Antibody recognition of the U-box domain of Arabidopsis U-box protein 46

The site considered here poses a problem of mixed chemistry. On the U-box domain of putative U-box domain-containing protein 46 from Arabidopsis thaliana, a helix displays basic, acidic and aromatic side chains close together, while the adjoining loops interleave hydrophobic and small polar residues. An antibody Fv must cover the nonpolar surface while compensating the charged and polar groups for the water they lose.

Target sequence: EVPKEFICTLSNTIMIEPVIIASGQTYEKRYITEWLKHERTCPKTKQVLSHRLWIPNHLISDLITQWCLVNKYD

Starting Fv: VH: QVQLQQSGAELAKPGASVNLSCKASGYTFTDHSMHWVKQRPGQGLEWIGYIDPEDGETSYNQQFKDKATLTADKSSSTAYMQLSRLTYEDSSVYYCARPHFSLPEFVFYMDVWGTGTTVTVSS VL: DVLMTQIPLSLPVSLGDQASISCRSSQNLLDYGGSNFVEWYLQKPGQSPKLLIYKASNRFSGVPDRFSGSGSGTDFTLKISRVEAEDLGVYYCFQSHGRTLTFGSGTKLEIK

This is the structural model for those sequences.
């Protein structure tokens, strides 16, 4: 069973490039960056963001990689 | 009207480099990422990568990481792709494409495609 | 990378025929919300690709209802109930769940 924390709430897929945005929420980079070009709100929390920047979520990325390796998941 | 106008055909020798351009009009250039796609003669479509024209951030198909370099010029609303160390297998039509993304119903697809640029690698 | 395999590669038809195009993915494309994130594009001769179907079964705006998509997981089908001349061209399935966005190999719909 894949941990919920590894699933992007936008795409409902296991994240490949997880990134953190100003709300502290983590999303798949490909999709959240497109959202932030037009919107200033966090998709999950609905709150207005202080900025539109993102940074890589290396912790989640490493955990996903480790989980996939242990469980033989592609 | 939204349009992606690509540069004209390129003829190059093996080992050379070419620069392809994709000029956007009819929308705000920095509001969408720009994707690039390769189509070899008689074969299907291959995704190369994308660039975010706002900050220059890129993501590449690993197969093209050492082949293609994506850049964008905000002032001219133009995305560029440089193909380096050309081989005969790089002979193709290359498209730029703009994605559409929306919520709350998650949707992602290429809604506007460029006119295509034919690159021919020949000795 | 997710491999998208289409069958057949060439599909000769007469106008008015039904057509069925199959796409198989190397990985499960059913997301954890129950949607299959697969698109179908048509590339007519001399033109750029155009979207027909998104999320496996939803017709894009303006696409005639003779086009339908179905399938789940790894097996997806595009059907055309009554082929018209404007339907000729190459059909591609597409996925964007993976790190690399991939298109199917293409199915050329052609006369006879």
């Amino acid at each position: 069973e894949v941990p919920k924390e590894f699933i992007c709430t936008l795409s409902n897929t296991i994240m490949i490039e997880p990134v953190i945005i100003a709300s502290g929420q983590t999303y798949e980079k490909r999709y959240i960056t497109e959202w932030l070009k037009h919107e200033r709100t966090c998709p999950k929390t609905k709150q207005v963001l202080s900025h539109r920047l993102w940074i890589p979520n290396h912790l989640i990325s490493d955990l996903i990689t480790q989980w996939c390796l242990v469980n033989k998941y592609d | 009207q939204v349009q992606l106008q690509q540069s004209g055909a390129e003829l190059a020798k093996p080992g050379a480099s070419v620069n392809l351009s994709c000029k956007a009009s009819g929308y705000t250039f920095t509001d969408h990422s720009m994707h690039w796609v390769k189509q070899r003669p008689g074969q299907g479509l291959e995704w190369i990568g994308y660039i975010d024209p706002e900050d220059g951030e890129t993501s590449y198909n690993q197969q093209f990481k050492d082949k293609a370099t994506l850049t964008a010029d905000k002032s001219s609303s133009t995305a560029y792709m440089q193909l380096s160390r050309l081989t005969y297998e790089d002979s193709s039509v290359y498209y730029c494409a703009r994605p559409h993304f929306s919520l709350p119903e998650f949707v992602f697809y290429m809604d506007v495609w460029g006119t295509g640029t034919t690159v021919t690698v020949s000795s | 990378d997710v491999l998208m395999t289409q069958i057949p590669l060439s599909l000769p038809v007469s106008l008015g025929d039904q057509a069925s195009i199959s796409c198989r993915s190397s990985q499960n494309l059913l997301d954890y919300g129950g949607s299959n994130f697969v698109e179908w594009y048509l590339q007519k001769p001399g033109q750029s690709p155009k979207l027909l179907i998104y999320k496996a079964s939803n017709r894009f705006s303006g696409v005639p209802d003779r086009f339908s998509g179905s399938g789940s997981g790894t097996d997806f089908t595009l059907k055309i109930s009554r082929v018209e001349a404007e339907d000729l061209g190459v059909y591609y399935c597409f996925q964007s769940h993976g790190r690399t966005l991939t298109f199917g190999s293409g199915t050329k719909l052609e006369i006879k």

All structures and binding effects described here are computed predictions, not measurements. Binder residues carry the prefix HC (heavy chain) or LC (light chain), and unprefixed residues belong to the target. Numbering is sequential along each chain and follows no antibody scheme. Each trial mutates the template, the best design so far, and is compared with it.

Trial 1. HC S33I/F106A and LC Y32Q alter a serine hydrogen-bonded to E34, a phenylalanine against L10, S11 and Y31, and a tyrosine that covers V2, I7, N12 and I14 and hydrogen-bonds to Y73. The variant ranks far worse. No reliable complex is predicted, plausibly because two aromatic anchors disappear together.

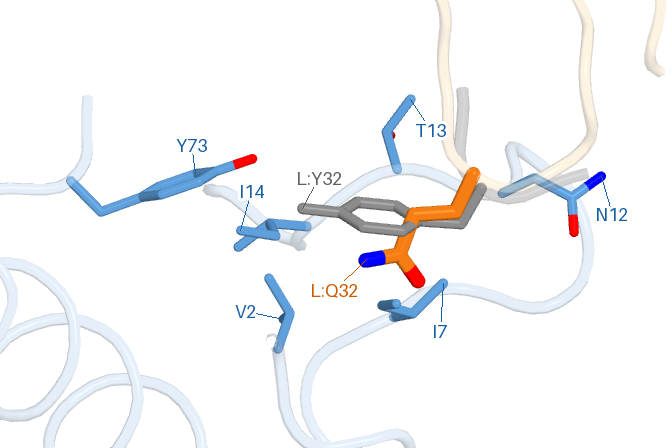
LC Y32Q beside target V2, I7, N12, I14 and Y73, with the old side chain gray, the new one orange and target residues blue. Throughout, dashed lines are the polar contacts of just the one model drawn; some don't hold up in repeat predictions, and the text doesn't count them.

Trial 2. HC F106M changes the same phenylalanine, while LC F37K/H97R replaces a ring without stable contacts and a histidine resting on T13. Predicted binding is stronger, and the variant becomes the template. LC K37 hydrogen-bonds to Y31 and the S11 backbone, HC M106 still meets L10 and Y31, and LC R97 retains T13. The lysine's new bonds are a likely contributor, although their effect is not isolated.

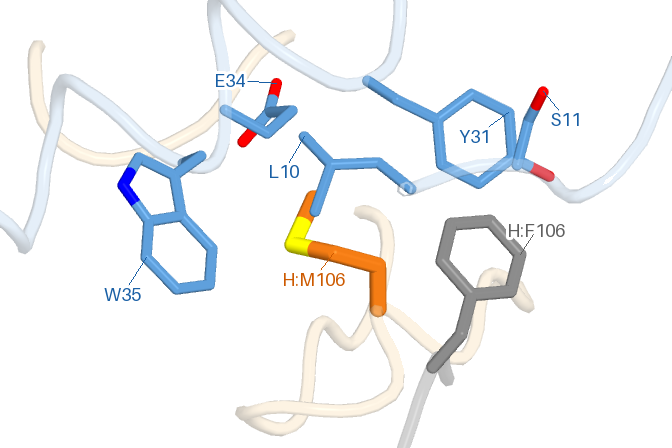
HC F106M with target L10, S11, Y31 and W35.

Trial 3. HC E57Y/P99E and LC L101R replace a glutamate that pairs with K29 and touches W54, a proline grazing E34, and a leucine grazing R30. The predicted effect is strongly negative. The Fv cannot be placed with confidence, so loss of the K29 salt bridge is only one possible cause.

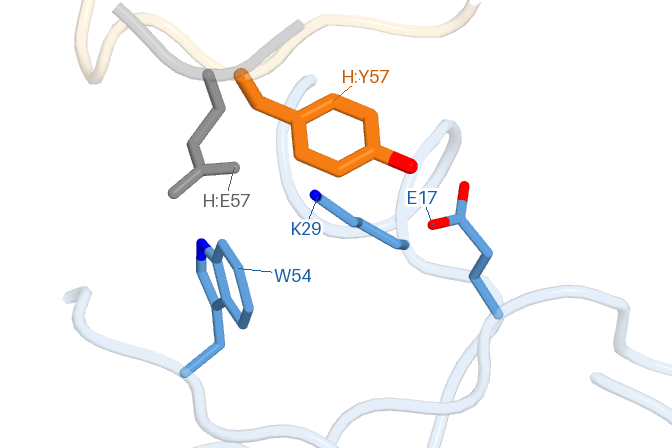
HC E57Y laid onto the earlier design's pose, with target E17, K29 and W54.

Trial 4. HC E57D/P104E shortens the partner of K29 and charges a noncontacting position, while LC K37Y replaces the lysine bonded to S11 and Y31. This combination ranks worse. HC D57 preserves the salt bridge, but LC Y37 finds no lasting partner, which points to the lost hydrogen bonds.

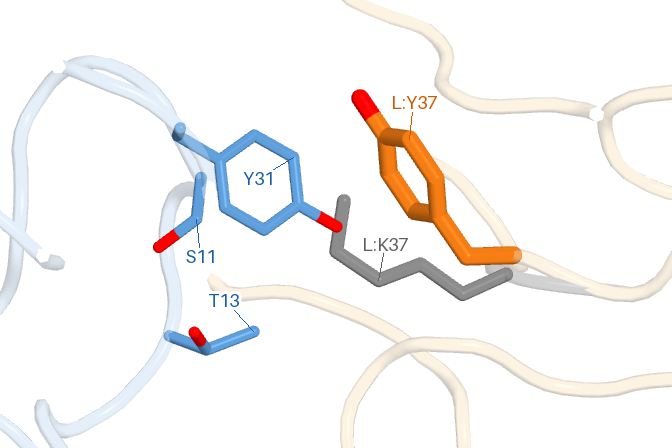
LC K37Y near target S11, T13 and Y31.

Trial 5. HC T30I/S59N alters a residue whose backbone bonds to target K37 and another that brushes E17; LC Y32W enlarges the ring covering V2, I7 and N12 through I14. Predicted binding is weaker. All three positions keep their contacts, and HC E54 even gains salt bridges to target K37 and R52, so the contacts do not explain the decline.

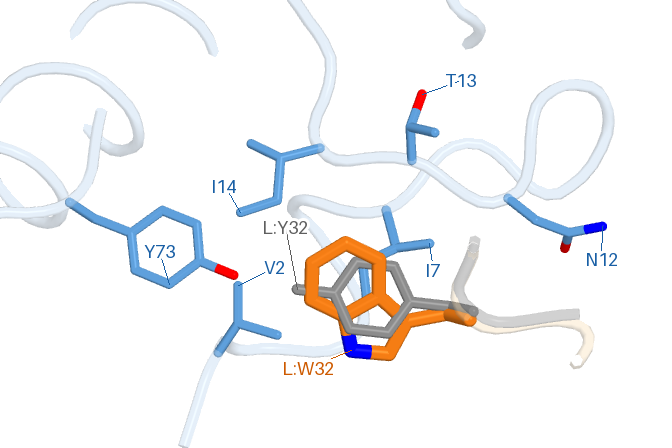
LC Y32W among target V2, I7, N12, T13 and I14.

Trial 6. HC F101Y adds a hydroxyl to the ring lying against E34 and W35, and LC D31V/L101M changes residues that touch N12 and, faintly, R30. The design ranks far worse. HC Y101 shifts to H38, and although LC V31 gains T13 and LC M101 meets R30, LC Y32 and LC K37 lose their packing against T13. The hydroxyl may displace the ring from its seat on the helix.

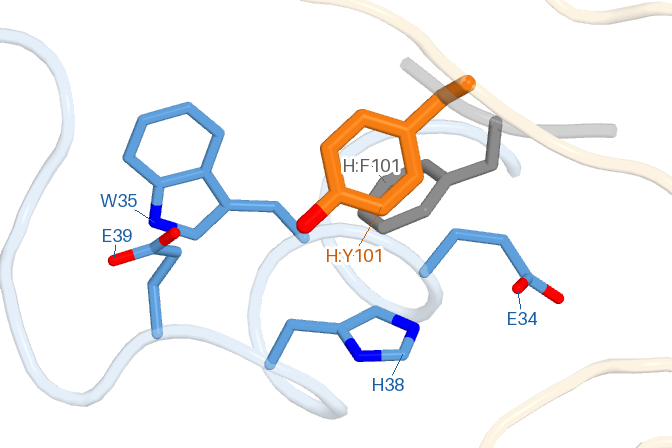
HC F101Y with target E34, W35, H38 and E39.

Trial 7. HC P99E replaces the proline near E34, accompanied by LC L30Q/D31T at a noncontacting leucine and the aspartate against N12. The predicted effect is positive, and all three mutations enter the template. HC E99 forms a salt bridge with R30, and LC T31 spans N12 and T13. These gains apparently outweigh placing an acid near E34 and losing hydrogen bonds from HC D31 and HC S33.

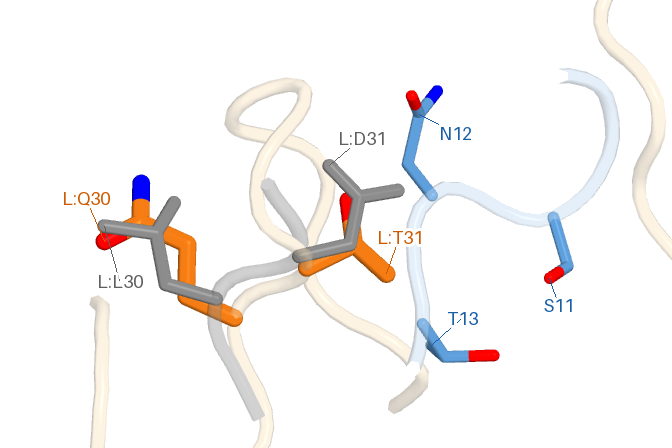
LC L30Q/D31T beside target S11, N12 and T13.

Trial 8. HC E57Y/E105L and LC N36S change the glutamate paired with K29 and two residues lacking persistent contacts. Predicted binding is much weaker, with no dependable binding geometry. As only HC E57 engages the target directly, and trial 3 shares its mutation, suspicion falls on the missing carboxylate.

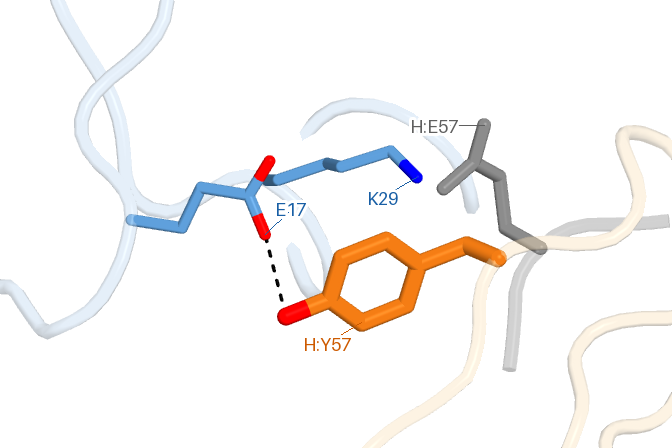
HC E57Y near target E17 and K29.

Trial 9. HC E99A removes the acid paired with R30, while LC T31A/L101F trims the threonine on N12 and T13 and enlarges the leucine at the edge of R30. The variant ranks far worse and yields no credible complex. Losing both the salt bridge and the threonine's packing is a reasonable explanation, though the added ring may also crowd R30.

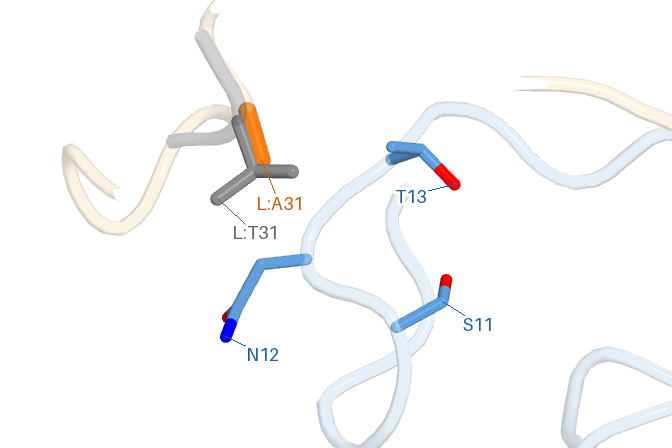
LC T31A with target S11, N12 and T13.

Trial 10. HC S33D/Y50M/F101H alters a serine skimming E34, a tyrosine on R30 and the phenylalanine on Y31 and E34; LC R99K replaces an arginine against I16. The predicted effect is negative. HC D33 pairs with target K37 but approaches E34, HC M50 retains R30, HC H101 trades Y31 packing for a hydrogen bond to E34, and LC K99 disengages. The new polar contacts seemingly fail to repay the lost packing and added repulsion.

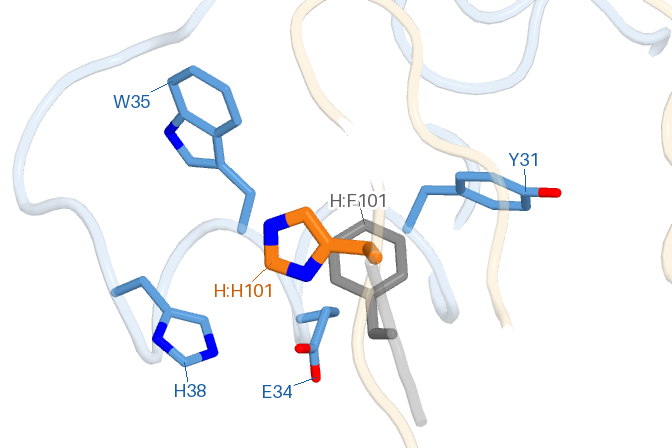
HC F101H beside target Y31, E34, W35 and H38.

Trial 11. HC F101L/F108R replaces two rings on Y31 and E34, the latter also touching R30. LC Y32R/S96Y changes the tyrosine on I7, N12 and T13 and a serine just within reach of R30. Predicted binding is far weaker, and the arrangement of the complex is uncertain. Removing three aromatic side chains probably strips away too much nonpolar contact.

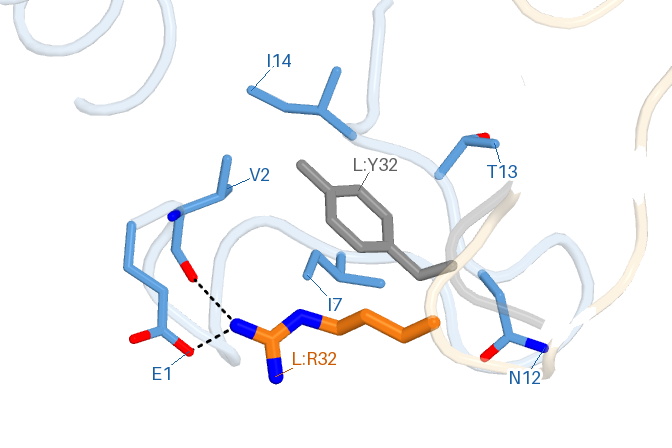
LC Y32R among target V2, I7, N12, T13 and I14.

Trial 12. HC Y50G/E57G/L103M changes the residues contacting R30, K29 and H38, respectively. The result ranks far worse. No trustworthy structure emerges, but the glycines necessarily delete side-chain contacts and may also loosen CDR-H2.

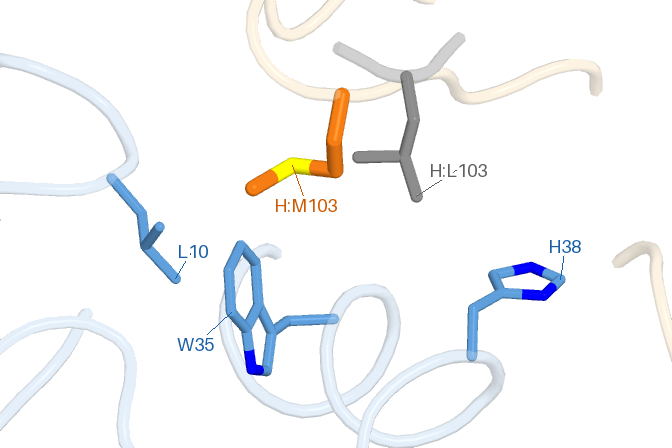
HC L103M with target L10, W35 and H38.

Trial 13. HC F101K/L103Y alters the ring on Y31 and E34 and the leucine on H38, while LC K37V/L101D replaces the lysine bonded to Y31 and the leucine bordering R30. Predicted binding is weaker. HC K101 pairs with E34 but lies near target K37, LC D101 pairs with R30, and HC Y103 hydrogen-bonds to E39. Neither HC K101 nor LC V37 holds Y31, a loss that may exceed these gains.

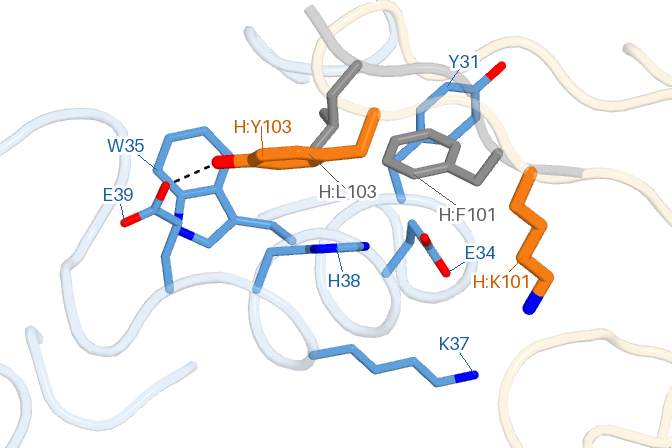
HC F101K/L103Y beside target Y31, E34, W35, K37, H38 and E39.

Trial 14. HC H32Q/D52E changes a marginal neighbour of target K37 and its salt-bridge partner, and LC K37F restores the starting phenylalanine in place of the lysine bonded to Y31. The predicted effect is large and negative, leaving no well-defined complex. Phenylalanine cannot supply that hydrogen bond, and the longer acid may fit poorly beside E34.

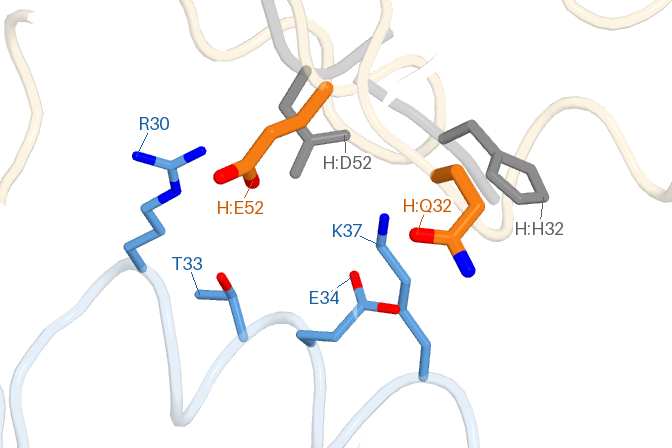
HC H32Q/D52E near target R30, T33, E34 and K37.

Trial 15. HC Y50L replaces the ring on R30; LC G33D/G98T/R99K alters glycines that graze N12 and I16, together with the arginine on I16. The design ranks far worse. LC D33 bonds to N12 and LC K99 pairs with E17, but LC T98 makes no stable contact, HC L50 scarcely reaches R30, and HC F108 loses it. Poorer packing around R30 and I16 is a plausible cause.

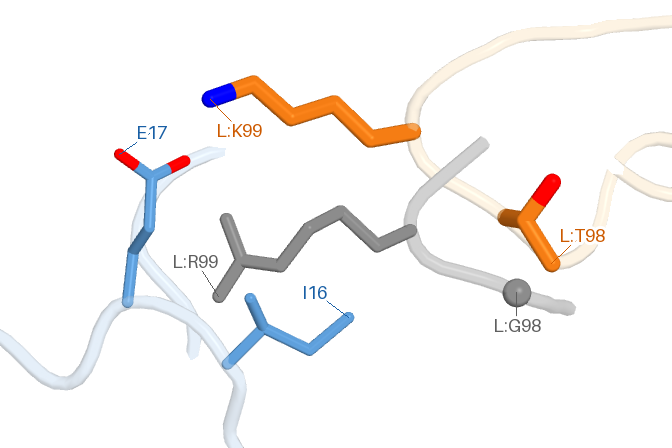
LC G98T/R99K with target I16 and E17.

Trial 16. HC S102D/P104K and LC T100R introduce charges at three positions without sustained target contact. The variant ranks better and becomes the template. The new residues remain off the target, but LC R99 gains a salt bridge to E17 and the LC G98 backbone bonds to R30. The benefit is presumably indirect, perhaps through loop conformation.

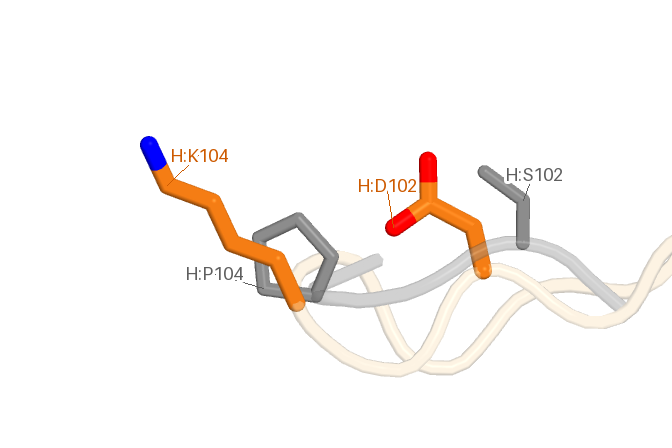
HC S102D/P104K, with no target residue close enough to be drawn.

Trial 17. HC Y50R/M106L changes the tyrosine on R30 and the methionine now against L10 and W35, while LC S96E/L101N alters two currently unengaged residues. Predicted binding is stronger, and all four mutations are carried forward. LC E96 forms a salt bridge with R30, HC L106 keeps L10 and W35, and LC N101 stays free. HC R50 lies against R30 despite their like charges, possibly because LC E96 and HC E99 offset the repulsion.

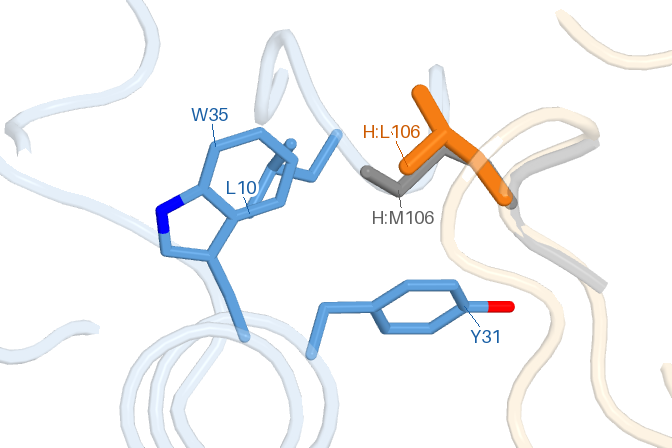
HC M106L beside target L10, Y31 and W35.

Trial 18. HC L103F/K104S changes the leucine on W35 and H38 and a noncontacting lysine; LC T31L/K37M replaces the threonine on N12 and T13 and the lysine bonded to S11 and Y31. The predicted effect is negative. HC F103 extends to E39 and LC L31 keeps its neighbours, but LC M37 disengages, and CDR-H1 loses contacts with target K37 and H38. Methionine approximates lysine's shape, suggesting that the amino group is what matters.

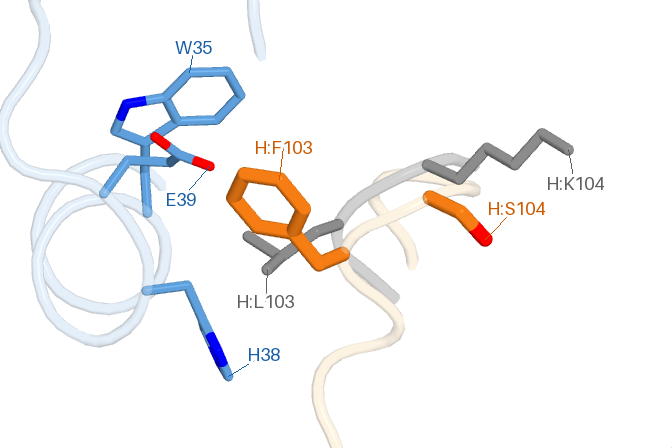
HC L103F/K104S with target W35, H38 and E39.

The best design overall is that of trial 17, which ranks far better than the start and has a confidently predicted interface. It accumulates HC Y50R/P99E/S102D/P104K/F106L and LC L30Q/D31T/F37K/S96E/H97R/T100R/L101N.

Final Fv: VH: QVQLQQSGAELAKPGASVNLSCKASGYTFTDHSMHWVKQRPGQGLEWIGRIDPEDGETSYNQQFKDKATLTADKSSSTAYMQLSRLTYEDSSVYYCAREHFDLKELVFYMDVWGTGTTVTVSS VL: DVLMTQIPLSLPVSLGDQASISCRSSQNLQTYGGSNKVEWYLQKPGQSPKLLIYKASNRFSGVPDRFSGSGSGTDFTLKISRVEAEDLGVYYCFQERGRRNTFGSGTKLEIK

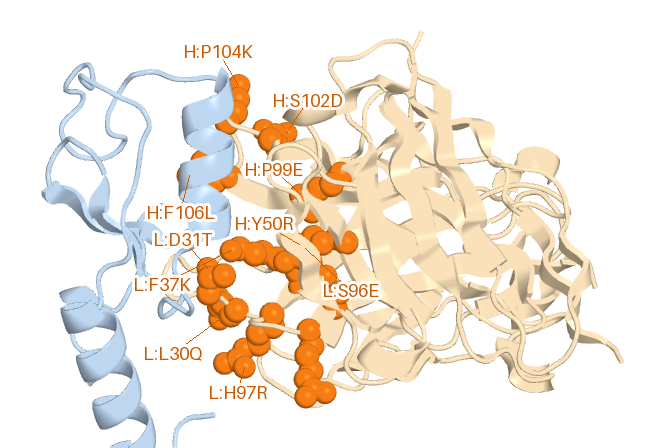
The whole final complex, with the target pale blue, the binder pale orange and side chains that differ from the start as orange spheres.

Because mutations always arrive in groups, preferences at single positions remain inferences. The predictions favor acids facing the basic residues of the helix: HC E57 for K29, HC E99 and LC E96 for R30, and HC D52 for target K37. They favor phenylalanines at HC 101 and HC 108 over Y31 and E34, with leucines at HC 103 and HC 106 covering L10, W35 and H38. Along the neighbouring loop, they favor LC Y32 against I7 and N12, LC T31 against N12 and T13, and LC K37 donating hydrogen bonds to the S11 backbone and Y31.

The predictions disfavor combinations that remove the acid at HC 57 or the amino group at LC 37, or that uncover R30. Variants replacing HC F101 or LC Y32 consistently rank worse, even with similar rings. Additional salt bridges are favored when the existing packing and the hydrogen bond to Y31 survive, and appear to be a poor substitute for either.